Researcher: A methionine on a loop of our target, an SMI1/KNR4 family protein, offers a greasy patch amid acidic side chains.

The target sequence is: MAEGRVPPAPQAPAVLSRRARNFVAAHGLRVPRRDIRPHRNLWLEHGIPAAEIDRAVAFQERWGGIALPPAPAYEGGPRVLEAEVPESPAADGWRFPAGDCRVSMAYEFMIGPRGEFGIYADHWTPLHASTEGWVEALALAHHAGHWATTVTKIKGDAVEELDLDGFEPVAEVQGLTDTWWRGKDSLIAVYSGEAVGLDAPQCREAHVYGGLGKHGLEGV

The starting minibinder is: MTRFERIRKRFEELAPNPIKFERYSRKIAENATDEEVEYALREVIPKFSEENQAIFRAQLAKR

Here is the predicted structure of the unmutated complex.
Amino acid sequence: MAEGRVPPAPQAPAVLSRRARNFVAAHGLRVPRRDIRPHRNLWLEHGIPAAEIDRAVAFQERWGGIALPPAPAYEGGPRVLEAEVPESPAADGWRFPAGDCRVSMAYEFMIGPRGEFGIYADHWTPLHASTEGWVEALALAHHAGHWATTVTKIKGDAVEELDLDGFEPVAEVQGLTDTWWRGKDSLIAVYSGEAVGLDAPQCREAHVYGGLGKHGLEGV
Amino acid sequence: MTRFERIRKRFEELAPNPIKFERYSRKIAENATDEEVEYALREVIPKFSEENQAIFRAQLAKR
């Protein structure tokens, strides 16, 4: 079962892979982004550290205004990547919002103190070590969906029954809660972030992409 | 906890800082479902200061 296989530690990608760059270029939209820099003095007056403001500004310069296709999990992910005012509701570091939800206010997408991309639900739940990691996984899901002849979605306890014998972790897209597994002719994505963040094991899901062929596994 | 209880928790966490309360109020006004907005108006917002209630109403008016 999926929990019996210990994935390798997440790798923080330094730059996007060719697949992810092509995905963003072909399917991303640049929408007008907010300039958050004028808020600096007001945010400083309200106790937000300069370093945290700088992190939000850097995120906004890199990612702000980029709209990607919906993720296959997490209610589609953020509508548009966009930084907002940093906050520290717990003593465990500063986070800032990373973009608005598409569907409901069940949780918020945020960037964590070490650059993690994650959700704030019942508690902070980092999904990927970086925004690049989130985008890499989204790009792979898009690729897999294009080439797969079958896609099977499995939820809850049934995820534990998956046989990952003979599968290898896809190191370059492994997240903190989300894992990818390569078989001979298939890929499996296991999404655990909602289950962790909502304390709701029934929210765990896996997507099995079958019949990928030579082209569907190229570069994986 | 339910998504409604999380909304209450978030407003409570942010209430001491008017900038953050206003940001979250704006996000609720722009993105929340009608059911979530109704819950906030009925069960959450009345328990805050007049200042915070005015902040929320100002953002909700833009919806």

How do they meet?

Modeller: That residue is target Met105, and all three binder helices reach it. Binder arginines and lysines pair with the surrounding acids, while the start of helix 2 rests against target Leu42, Trp43 and His46. The structures and effects here all come from comparing computer predictions of the complex, and none is measured. Each mutant is judged against the template, the best design so far.

Researcher: What happens with aspartate in place of Glu30, in binder helix 2?

Modeller: Predicted affinity is essentially unchanged, so the template stays. The shorter side chain still puts a negative charge near target Asp100.

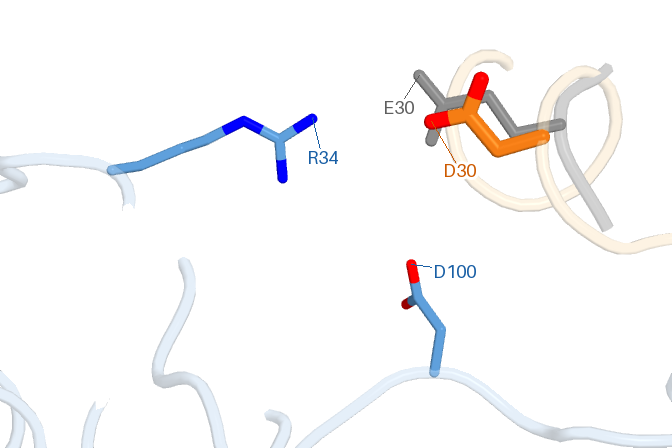
Aspartate in place of Glu30 near target Arg34 and Asp100, with the old side chain gray, the new one orange and target residues blue. The close-ups each come from a single predicted structure, whose polar contacts are dashed; only those that persist from model to model count as bonds in the text.

Researcher: And histidine in place of loop residue Asn17, with glutamine in place of both Arg26 in helix 2 and Glu36 in helix 3?

Modeller: Predicted affinity holds level, and none is kept. Gln26 gives up a salt bridge to target Glu84 but removes a positive charge beside target Arg34, which may balance out. Gln36 loses the hydrogen bond to the target's Met105 backbone.

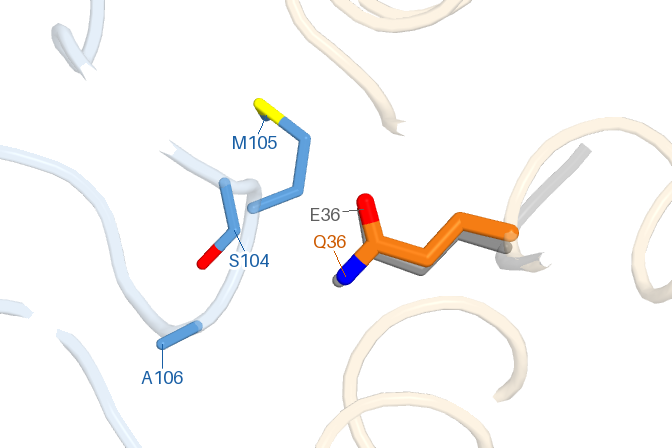
Glutamine in place of Glu36, beside target Ser104, Met105 and Ala106.

Researcher: What about lysine in place of Arg3 and methionine in place of Leu14, in helix 1, with phenylalanine in place of Ile19 in helix 2?

Modeller: Predicted affinity increases, and this mutant becomes the template. Phe19 keeps isoleucine's contacts with target Leu42, Trp43 and His46 and also reaches Val85, while Lys3 and Met14 behave like their predecessors. The ring may fill that largely hydrophobic patch better, but the swaps share the credit.

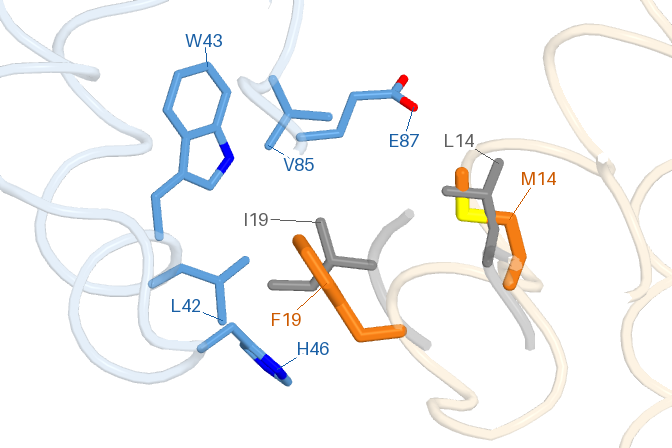
Phenylalanine in place of Ile19 and methionine in place of Leu14, with target Leu42, Trp43, His46, Val85 and Glu87.

Researcher: How does valine in place of Phe19 fare?

Modeller: Predicted affinity decreases sharply, so Phe19 stays. Valine still meets target Leu42 and His46 but falls short of Trp43 and Val85, suggesting that this template depends on the ring's reach.

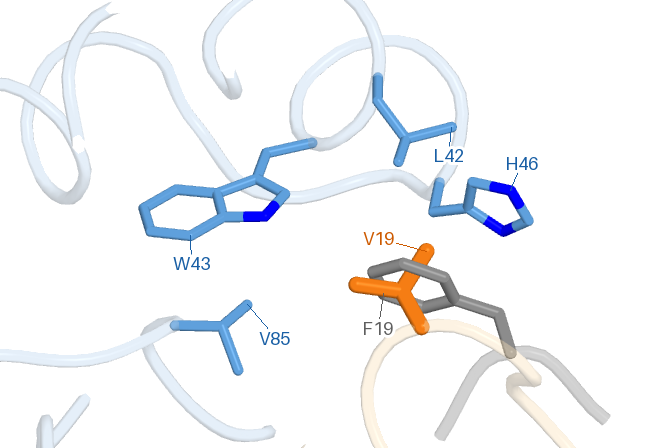
Valine in place of Phe19, with target Leu42, Trp43, His46 and Val85.

Researcher: Suppose we have serine in place of Arg6 in helix 1, aspartate in place of Phe19, and isoleucine in place of loop residue Ala32?

Modeller: There is a large decrease in predicted affinity, and the swaps are dropped. The binder cannot be placed reliably, so its new contacts are unknown. In the template, Arg6 bonds to the target's Ala106 backbone and pairs with its Asp122. Serine is probably too short for that, and aspartate brings charge to a greasy patch.

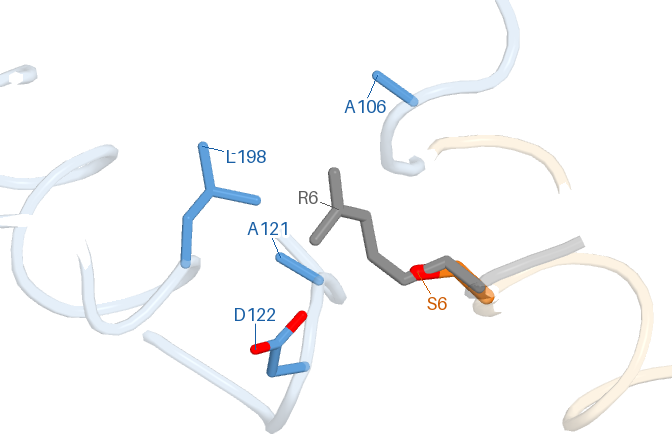
Serine in place of Arg6, laid onto the earlier design's pose, with target Ala106, Ala121, Asp122 and Leu198.

Researcher: And arginine in place of Glu13 in helix 1, with glutamate in place of Arg26 and asparagine in place of Lys27 in helix 2?

Modeller: Predicted affinity decreases, so the template stands. Arg13 trades a hydrogen bond to target Tyr120 for one to the Ala121 backbone and a salt bridge with Asp122. The helix 2 swaps lose salt bridges to target Glu84 and Glu108. The binder also sits differently, which makes the cause hard to assign.

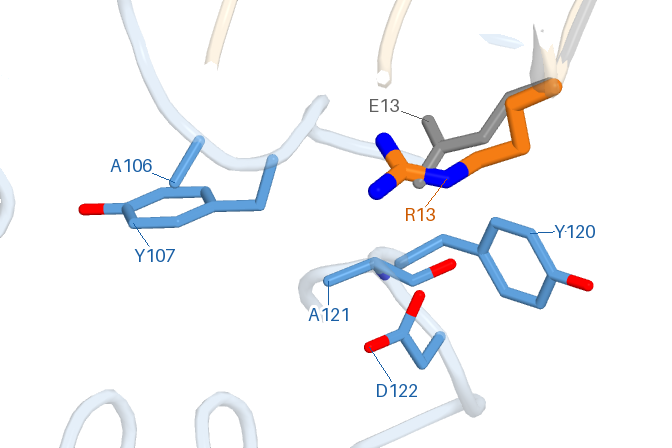
Arginine in place of Glu13, with the old binder laid onto the new pose, near target Tyr120, Ala121 and Asp122.

Researcher: What of isoleucine in place of Arg6, methionine in place of Glu13 and leucine in place of Asn17?

Modeller: Predicted affinity decreases steeply, and none carries forward. No trustworthy arrangement emerges for this mutant. These nonpolar side chains cannot reproduce Arg6's pairing with target Asp122 or Glu13's hydrogen bond to target Tyr120, a plausible cause.

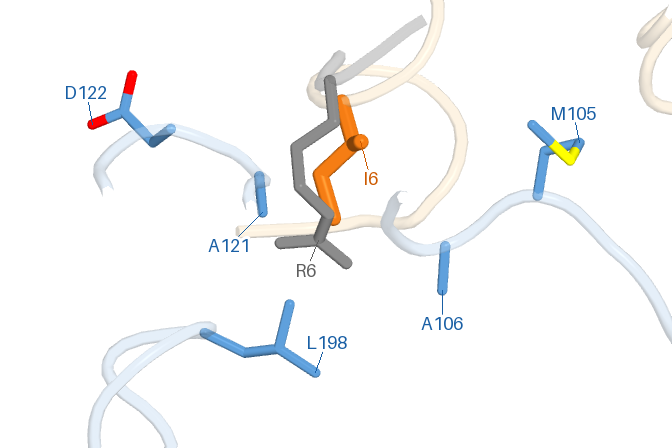
Isoleucine in place of Arg6, with target Ala106, Ala121, Asp122 and Leu198.

Researcher: What does histidine in place of Lys20 do, early in helix 2?

Modeller: It increases predicted affinity and joins the template. Lysine had no consistent partner in the preceding template, whereas histidine lies against target Val85 and Glu87 and hydrogen bonds to the Pro86 backbone. A compact polar ring seems to suit this loop better than a flexible charge. Binder Asn17 also gains a bond to the target's His46 backbone.

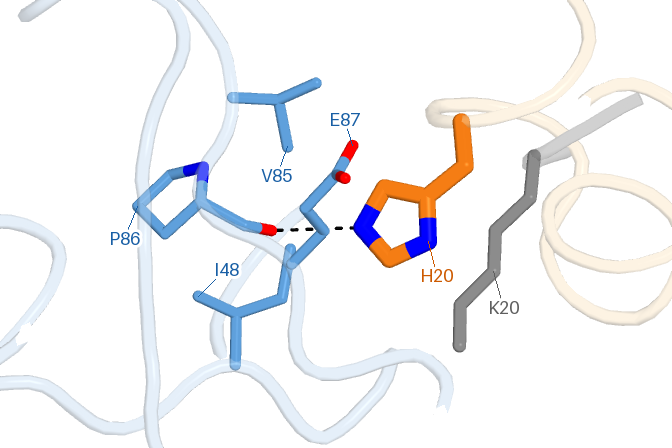
Histidine in place of Lys20, with target Ile48, Val85, Pro86 and Glu87.

Researcher: How about tyrosine in place of Glu13, arginine in place of Lys27 and leucine in place of Glu36?

Modeller: A large decrease in predicted affinity rules this set out. Tyr13 leaves target Tyr120 for Glu87 and Ser88, and Arg27 switches its salt bridge from target Asp100 to Glu108. Binder Met1 and Lys9 lose their hydrogen bonds to target Asp122, so the new contacts may come at the expense of seating helix 1.

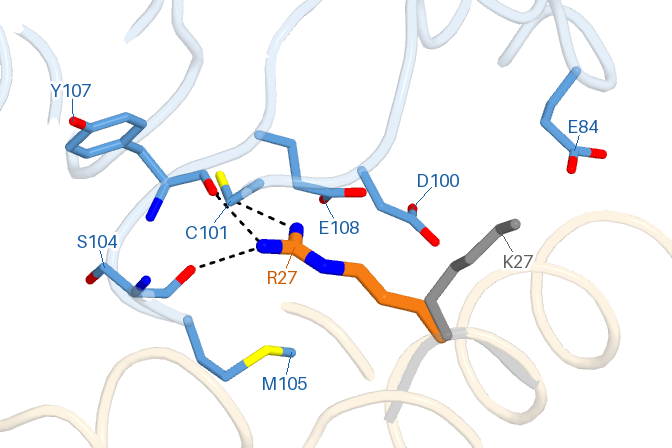
Arginine in place of Lys27, with target Asp100, Ser104, Met105, Tyr107 and Glu108.

Researcher: And phenylalanine in place of Tyr24 in helix 2, tryptophan in place of Arg26 and tyrosine in place of Glu36?

Modeller: Predicted affinity hardly moves, and the template remains. Phe24 slips off target Met105 and only grazes Glu108, while the other new rings find no lasting partner. Added contacts from helix 1, including Lys3 against target Met105, may compensate.

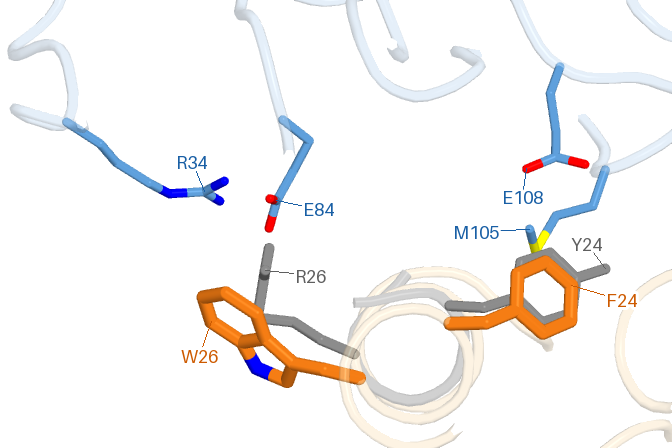
Tryptophan in place of Arg26 and phenylalanine in place of Tyr24, with target Arg34, Glu84, Met105 and Glu108.

Researcher: What about aspartate in place of Tyr24?

Modeller: Predicted affinity decreases greatly, so tyrosine stays. A ring resting on target Met105 and Glu108 gives way to a negative charge beside that glutamate, and binder Arg10 and Arg23 lose their salt bridges to it. Repulsion and lost bulk probably both matter.

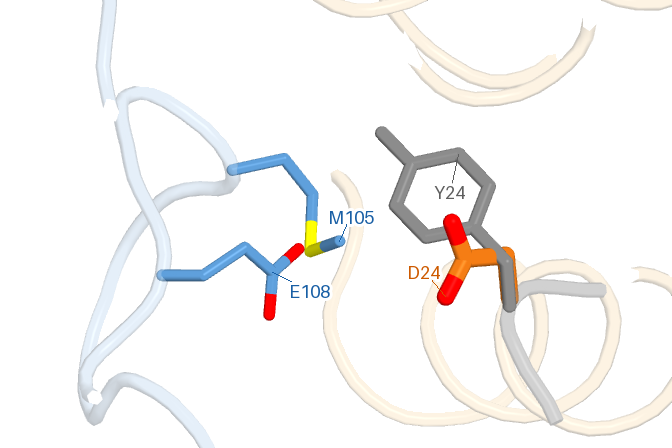
Aspartate in place of Tyr24, beside target Met105 and Glu108.

Researcher: What follows from glutamate in place of Arg26, glutamine in place of Ala32 and aspartate in place of Glu36?

Modeller: Predicted affinity decreases, and these are left behind. Gln32 settles against target Met105, but neither new acid engages the target, and position 26 loses its salt bridge to target Glu84. Binder Asn17 and His20 also lose their bonds to the target backbone, which may contribute.

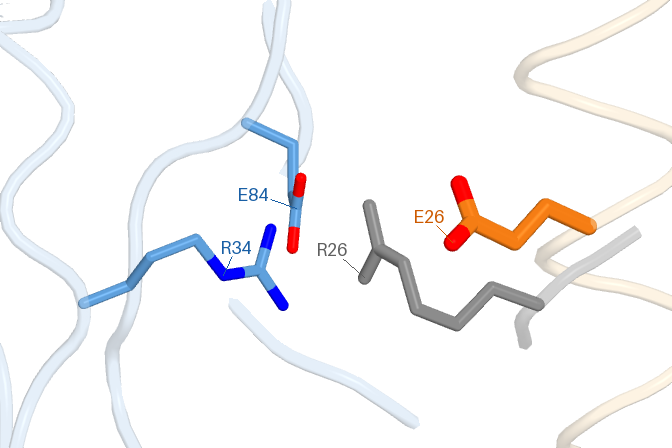
Glutamate in place of Arg26, with target Arg34 and Glu84.

Researcher: And glutamine in place of Arg6, lysine in place of Arg26 and proline in place of Asn31, at the end of helix 2?

Modeller: The decrease in predicted affinity is large, so the template holds. Gln6 still touches target Ala106 and Ala121 but lacks arginine's backbone bond and salt bridge. Lys26 has no stable partner. Pro31 loses the hydrogen bonds to target Arg79 and Asp100 and may distort the helix end. Any of these could matter.

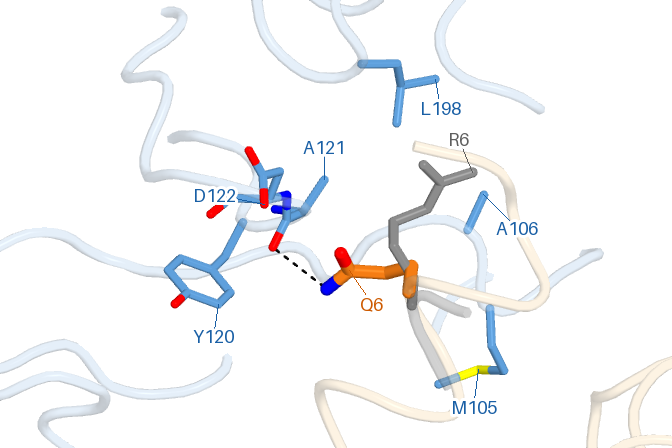
Glutamine in place of Arg6, with target Ala106, Ala121, Asp122 and Leu198.

Researcher: What about valine in place of Phe19, phenylalanine in place of Ile28 in helix 2, and asparagine in place of loop residue Thr33?

Modeller: Predicted affinity increases, and all three swaps enter the template. Phe28 covers target Met105, as isoleucine did, Asn33 makes no consistent contact, and Val19 again loses target Trp43. Valine alone was very costly earlier, but the binder now has His20, which here gains contact with target Ile48. That, or the ring against methionine, may compensate, though the contacts don't settle it.

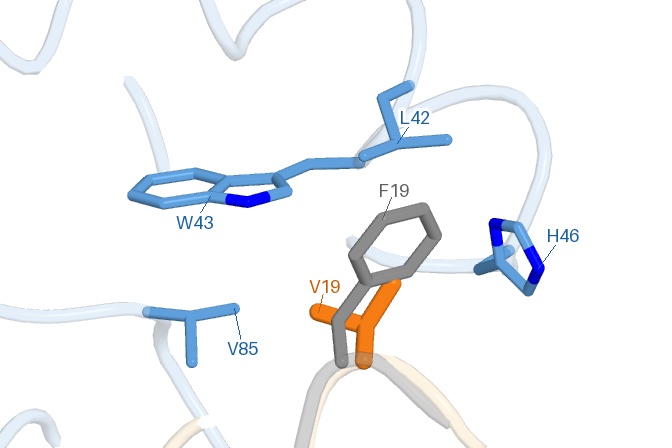
Valine in place of Phe19, beside target Leu42, Trp43, His46 and Val85.

Researcher: And histidine in place of Asn17 by itself?

Modeller: Predicted affinity stays about the same, and Asn17 is retained. The hydrogen bond to the target's His46 backbone disappears, so it appears dispensable here.

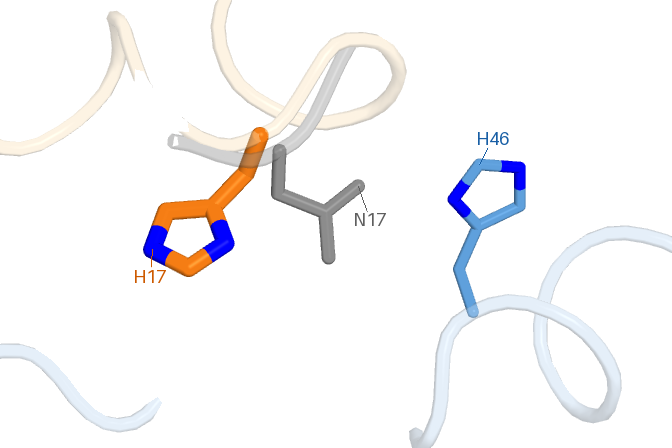
Histidine in place of Asn17, near target His46.

Researcher: Which design comes out best overall?

Modeller: The current template, whose predicted affinity is far above the starting design's. It carries Lys3, Met14, Val19, His20, Phe28 and Asn33.

Its sequence is: MTKFERIRKRFEEMAPNPVHFERYSRKFAENANDEEVEYALREVIPKFSEENQAIFRAQLAKR

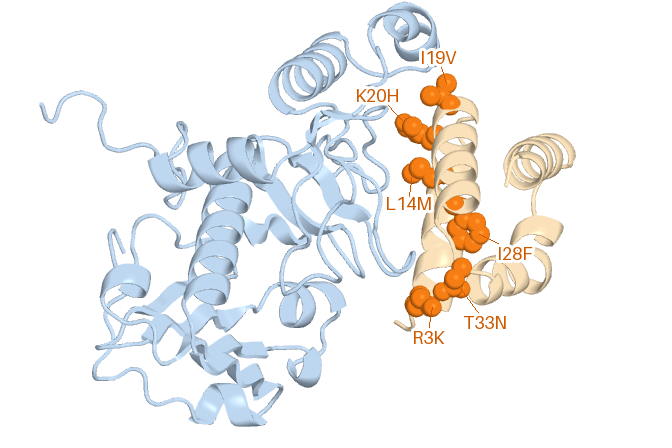
The whole final complex, with the target pale blue, the binder pale orange and side chains that differ from the start as orange spheres.

Researcher: So what does this target want from a binder?

Modeller: The predictions favor positive side chains facing its acids: binder Arg6 at target Asp122, binder Arg10 and Arg23 at target Glu87 and Glu108, and binder Lys27 at target Glu84 and Asp100. Binder Glu13 adds hydrogen bonding to target Tyr120, and binder Asn31 to target Arg79 and Asp100. None of these was swapped alone, so their importance is inferred.

The clearest single gain is histidine at binder position 20, a polar ring that bonds to the target's Pro86 backbone. Around target Met105, the predictions favor hydrophobic or aromatic side chains, as at binder positions 7, 24 and 28. Binder position 19 suits a hydrophobic residue whose best size seems to depend on the rest of the design, while positions 17, 26, 30 and 36 tolerate some change. The predictions argue against an acid at position 24 and, less directly, against charging position 19 or giving up Arg6, Glu13, Lys27 or Asn31.